# Nanobody variants against 5-hydroxyisourate hydrolase

The target is 5-hydroxyisourate hydrolase, an enzyme of uric acid breakdown. Its binding site combines strand residues, including His30, Leu32, Arg68, His120 and Leu124, with loop residues such as Gln34, Gly37, Lys118 and Tyr133.

Target sequence: MKKTASLLMLTTLAFAPAAFSAPAGTLSVHILDQQTGMPPSDVTVTLEKQQQDKWTPIASGKTDHDGRIKSLYPEDQDMQPGVYKVAFKTADYFHGKKLDSFFPEIPVLFTVTRTNEKLHIPLLLSQYGYSTYKGS

Starting nanobody: DVQLVESGGGLVQAGGSLGLSCAASGTDIIFILMGWYRQAPGKQREMVATSLITGKLDYADSAKGRFTISRDNAKNTVYLQMNSLKPEDTAVYYCNYYYDSADEPSKGYWGQGTQVTVSS

The predicted pose of the binder on its target:
Amino acid sequence: MKKTASLLMLTTLAFAPAAFSAPAGTLSVHILDQQTGMPPSDVTVTLEKQQQDKWTPIASGKTDHDGRIKSLYPEDQDMQPGVYKVAFKTADYFHGKKLDSFFPEIPVLFTVTRTNEKLHIPLLLSQYGYSTYKGS
Amino acid sequence: DVQLVESGGGLVQAGGSLGLSCAASGTDIIFILMGWYRQAPGKQREMVATSLITGKLDYADSAKGRFTISRDNAKNTVYLQMNSLKPEDTAVYYCNYYYDSADEPSKGYWGQGTQVTVSS
Repeated sequence: MKKTASLLMLTTLAFAPAAFSAPAGTLSVHILDQQTGMPPSDVTVTLEKQQQDKWTPIASGKTDHDGRIKSLYPEDQDMQPGVYKVAFKTADYFHGKKLDSFFPEIPVLFTVTRTNEKLHIPLLLSQYGYSTYKGS
Repeated sequence: DVQLVESGGGLVQAGGSLGLSCAASGTDIIFILMGWYRQAPGKQREMVATSLITGKLDYADSAKGRFTISRDNAKNTVYLQMNSLKPEDTAVYYCNYYYDSADEPSKGYWGQGTQVTVSS
């Protein structure tokens, strides 16, 4: 009858609250270099929001080892509905490889319709072309 | 575990044709990109052709007009028909399947490669 002590230890782990913190990671991006099949690191991506007739800077980040920015929108703020633009600063990536880039940057406009909607914007990248879509 | 199995490689004379295929097993993933890459000795791996789930096809300049990529999502299979082969097409050909989501690291899956040798 020493089996009851083990059950009590399991219940204390159920109250790890990190999964219930404030909304984080509402906007993520990813880049795949389609020419190599590998994700580029250290690519700068900027985020702006349209306010009236102007673009207001919101955030900037660099892609990690997996070609990703996990949370581009500031985690301590609610992401409000509106029109946003991410700009992938991809020219320096190709220039660092001694390759030309047709695009000085790649802007992607998208609409947010609900506060803190979780969004993912992938970029499939080449020197002279790209593809993007609403990610999951 | 996802496994990619390439087939169709071999030796062929210049001007000949060869068909490659690559099938994915062990997954229900619907891949965004299926593609073919190649690496010749002493060279970096390069794209040959890619097929997006949207139907968009991309070819390297060296492949345009000679190679045709196609995919069959129901079979999780990608094909490369290579015509008018040249000795400079000699390389190990790799298939690559790509999937990405917000919640997981990007997943690129590579086959082990199949040798294509084009004799003059």

Numbering is sequential along each chain, and all changes are in the nanobody. Every structure is modeled, and every verdict on binding is a prediction from those models, not a measurement. Each variant is built on the current lead and compared with it.

## CDR3 and the surface around target His30

The variant K56N, D100H, A102H, S106E scores far below the starting design. No reliable pose emerges. Binder Asp100 originally forms a salt bridge with target Arg68 and a hydrogen bond with target His120. Losing its charge is a plausible cause, though it is not tested alone here.

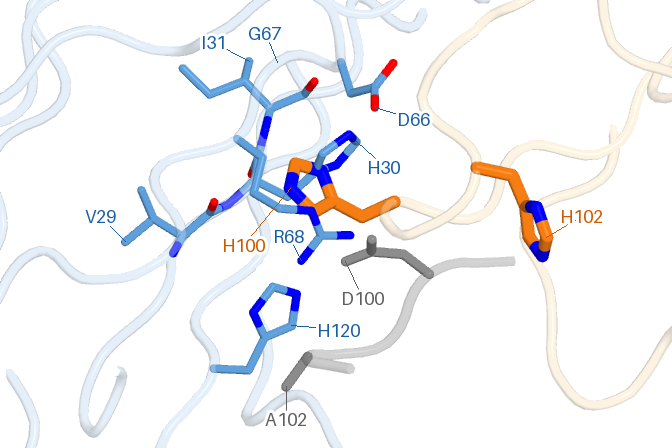
D100H and A102H, overlaid on the earlier pose near target His30, Arg68 and His120, with old side chains gray, new ones orange and target residues blue. Each close-up shows one of several predicted models, with close polar atoms joined by dashes; only those that persist from model to model count as bonds in the text.

Together, L33I, Y98F, P105V and S106F are predicted to weaken binding. Binder Tyr98 and Ser106 both hydrogen-bond to target His30, and phenylalanine lacks their hydroxyl groups. That loss may matter, but the pose is too uncertain to show it.

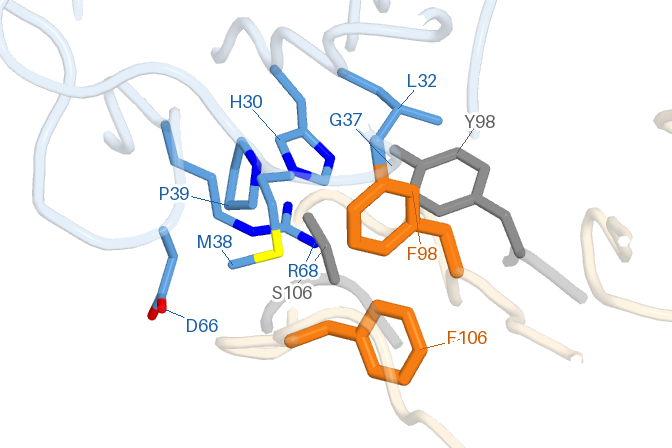
Y98F and S106F near target His30, Leu32 and Asp66.

G108N is expected to give a stronger binder and becomes the current lead. The glycine makes no lasting contact, whereas the asparagine hydrogen-bonds to the backbone of target Gly37. Binder Ser106 also gains a hydrogen bond to target Asp66, and binder Trp110 now rests against target Met38. The added amide probably secures this edge of the interface.

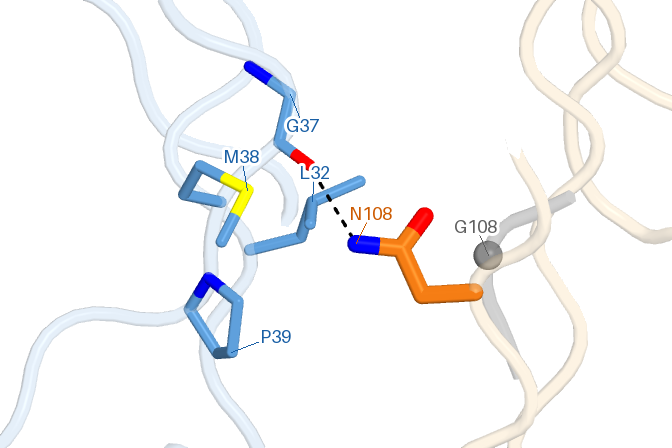
G108N beside target Gly37, Met38 and Pro39.

## CDR2 and the CDR3 contacts

Combining L52F, K56Y, D100T and D103N ranks far lower and leaves the pose unresolved. The last two changes remove the charges that pair with target Arg68 and Lys118. L52F also enlarges a side chain lying against target Leu124, so both charge and fit could contribute.

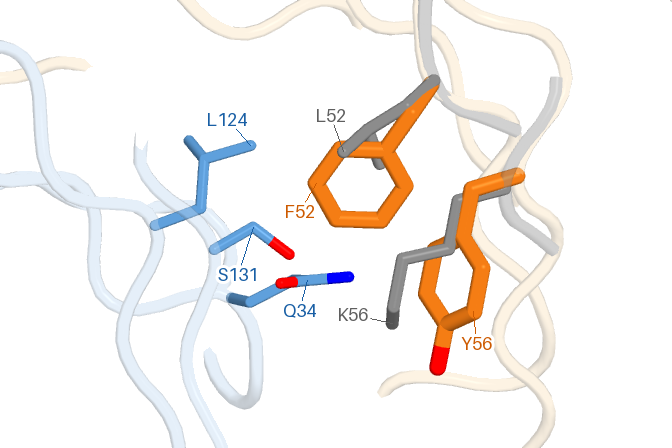
L52F and K56Y, overlaid on the earlier pose near target Gln34, Leu124 and Ser131.

A102P alone scores below the current lead. Like alanine, proline touches target His120, but the backbone hydrogen bond to target Ser136 disappears. Proline has no backbone NH to donate and restricts the loop's shape, either of which could explain the loss.

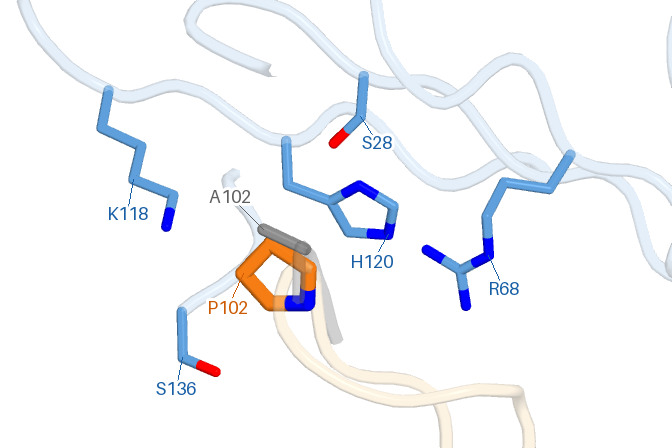
A102P near target His120 and Ser136.

The set I32Y, T50S, L52F, N108P is expected to be a much weaker binder. Aromatic rings replace the aliphatic groups against target Tyr133 and Leu124, and proline removes the amide that reaches target Gly37. T50S alters a hydrogen-bond partner of target Gln34. Without a dependable pose, these effects cannot be separated.

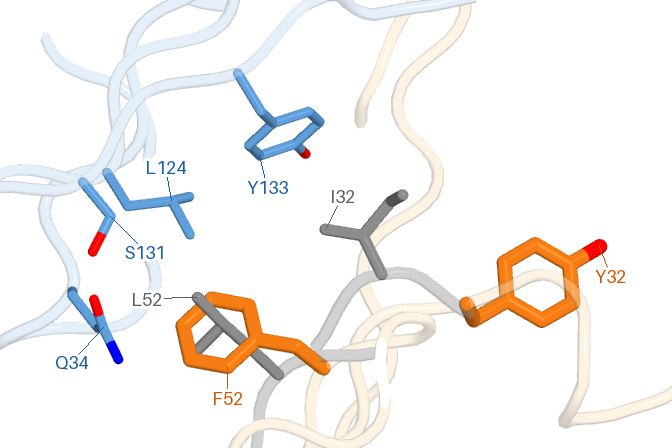
L52F and I32Y near target Gln34, Leu124 and Tyr133.

D58N, Y98P, D100T and N108Y together rank far lower, with no trustworthy placement on the target. In the current lead, these positions hydrogen-bond to target Gln34, His30, His120 and Gly37, respectively, so the polar network is probably disturbed at several points.

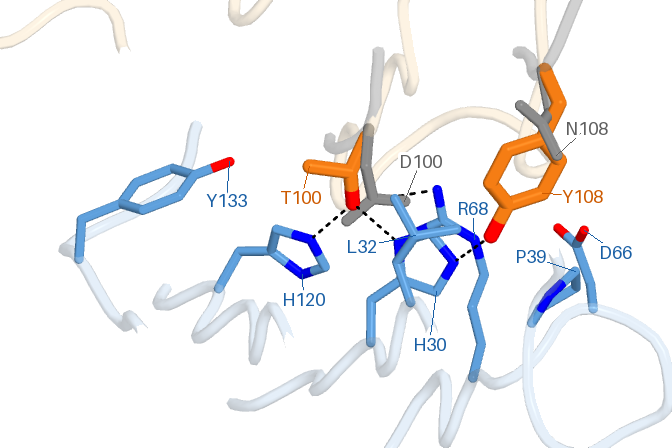
D100T and N108Y near target His30, Pro39, Arg68 and His120.

## CDR1 and the middle of CDR3

With I32A, K56G, Y98N and D103E, binding is predicted to weaken. Binder Ala32 no longer reaches target Tyr133. Binder Asn98 still touches target Leu32 but gives up target His30 and Leu124. Binder Glu103 loses the salt bridge to target Lys118 despite keeping its charge, which suggests that geometry matters too. New hydrogen bonds elsewhere, to target Gly37 and Arg68, apparently do not compensate.

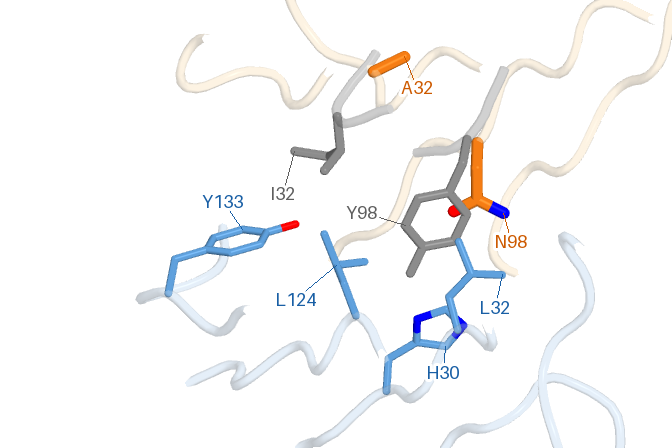
Y98N and I32A near target His30, Leu32, Leu124 and Tyr133.

The variant D28T, I29Y, Y98H, A102M scores above the current lead and replaces it. Binder Met102 keeps the backbone bond to target Ser136 and extends its packing from target His120 to Lys118, Leu119 and Ser136. Binder His98 packs less widely than tyrosine but still hydrogen-bonds to target His30 and touches target Leu32. Binder Leu33, Leu52 and Ile53 gain packing, while binder positions 28 and 29 make no stable contact before or after. Methionine's long, flexible side chain is an attractive explanation, but its contribution is not isolated.

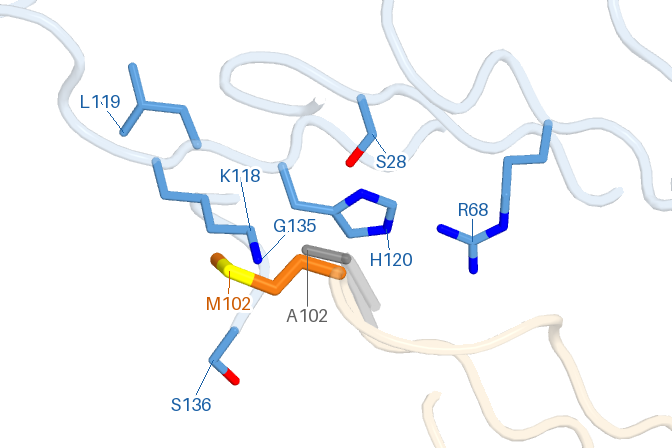
A102M near target Lys118, Leu119, His120 and Ser136.

Introducing H98Y, S101D, M102R and E104R is predicted to weaken binding greatly. Binder Arg102 puts a positive charge beside target Lys118 and loses contact with target Leu119. Binder positions 101 and 104 keep their backbone bonds to target Arg68, and binder Tyr98 still bonds to target His30, but the packing just gained in CDR1 and CDR2 disappears. Charge repulsion is one likely factor.

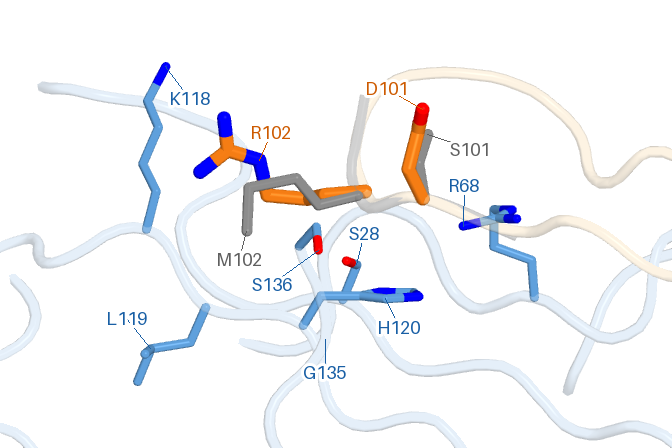
M102R and S101D near target Arg68, Lys118 and His120.

D100G by itself ranks far lower, and the model no longer settles on a pose. Glycine removes the side chain that packs against target His30 and His120, hydrogen-bonds to the latter and pairs with target Arg68. It may also loosen the loop. This single change points to the aspartate as an anchor.

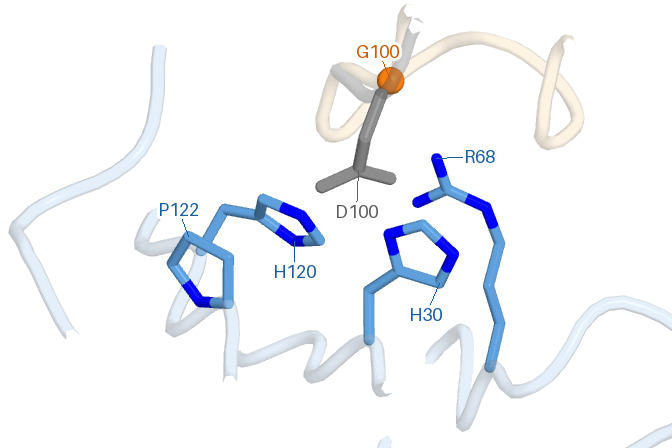
D100G near target His30, Arg68 and His120.

The combination L33M, H98L, D100L, S101Y also scores far below the current lead and has no credible pose. Leucine side chains can supply neither the hydrogen bond to target His30 nor the salt bridge to target Arg68. Hydrophobic bulk seems a poor substitute here, although the other changes may contribute.

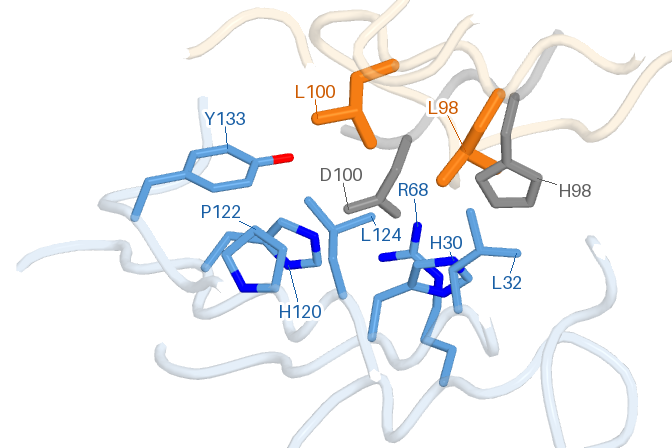
D100L and H98L, overlaid on the earlier pose near target His30, Arg68 and His120.

L33W is expected to make a much weaker binder. Tryptophan keeps leucine's contacts with target Leu32 and Gln34 and adds target Gly37 and Leu124. However, binder His98 loses its hydrogen bond to target His30, which binder Asp100 takes up, and binder Glu104 loses its backbone bond to target Arg68. The large ring probably shifts CDR3, so more packing need not mean a better fit.

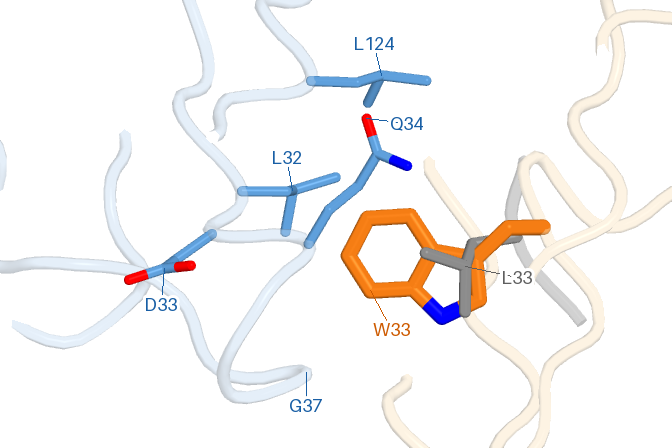
L33W near target Leu32, Gln34, Gly37 and Leu124.

## The CDR3 serines and CDR2

A variant carrying I53V, D100T, S101D and S106H ranks far lower, with its placement uncertain. It shortens a side chain touching target Tyr133 and replaces the serine bonded to target Asp66. It also moves the negative charge from binder position 100 to 101, which does not rescue this combination.

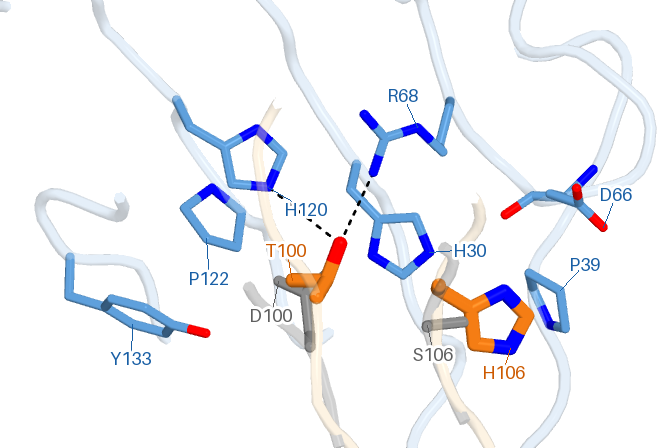
D100T and S106H near target His30, Asp66, Arg68 and His120.

S101G scores about level with the current lead and is not carried forward. Glycine preserves serine's backbone hydrogen bond to target Arg68, so the side chain appears dispensable.

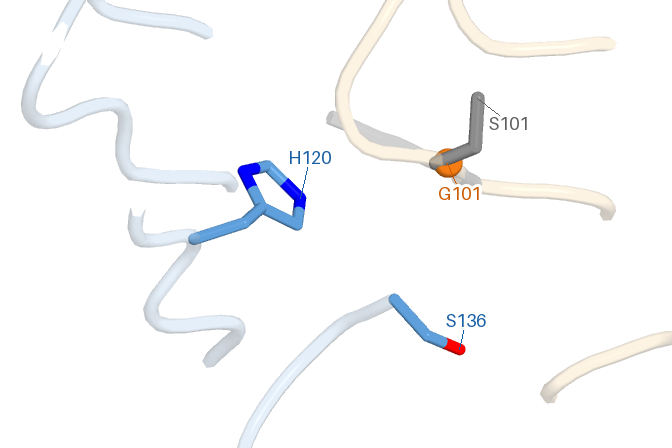
S101G near target His120 and Ser136.

L52K, D58W, H98F and S106N together are predicted to weaken binding sharply. Lysine brings charge to a position packed against target Leu124, while the other changes replace hydrogen-bond partners of target Gln34, His30 and Asp66. No reliable pose is available to distinguish these causes.

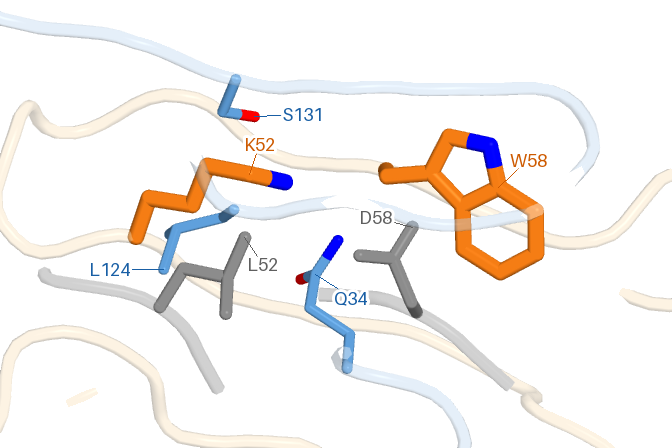
L52K and D58W near target Gln34, Leu124 and Ser131.

## The resulting interface

The best design carries D28T, I29Y, Y98H, A102M and G108N. It ranks far above the start, and its interface is modeled with confidence.

Final nanobody: DVQLVESGGGLVQAGGSLGLSCAASGTTYIFILMGWYRQAPGKQREMVATSLITGKLDYADSAKGRFTISRDNAKNTVYLQMNSLKPEDTAVYYCNYHYDSMDEPSKNYWGQGTQVTVSS

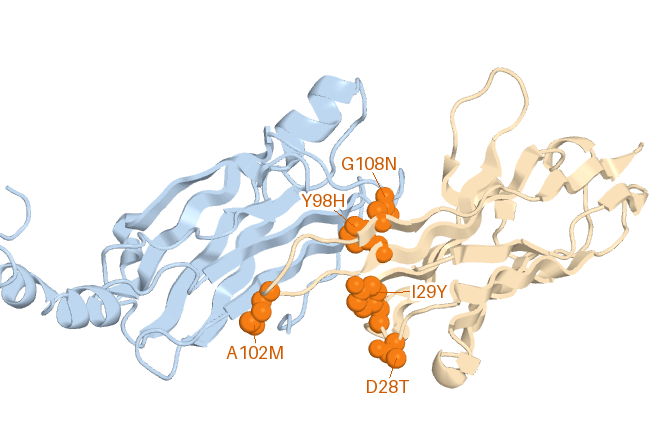
The final complex, with the target pale blue, the binder pale orange and side chains that differ from the start as orange spheres.

The predictions favor a CDR3 anchored by Asp100 against target Arg68 and His120, since every variant replacing it ranks far lower. They also favor Asn108 reaching the backbone of target Gly37. Evidence from combined changes supports a hydrogen-bonding ring at binder position 98 for target His30, an uncharged, flexible Met102 along target Lys118 to His120, and Asp103 paired with target Lys118. Binder Ser106 bonds to target Asp66, while binder position 101 appears to need only its backbone.

Outside CDR3, the favored design keeps aliphatic side chains at binder positions 32, 33, 52 and 53, against target Leu32, Leu124 and Tyr133. Binder Tyr37, Thr50 and Asp58 provide hydrogen bonds to target Gln34. The predictions argue against tryptophan at binder position 33, proline at 102 and, less directly, positive charge beside target Lys118.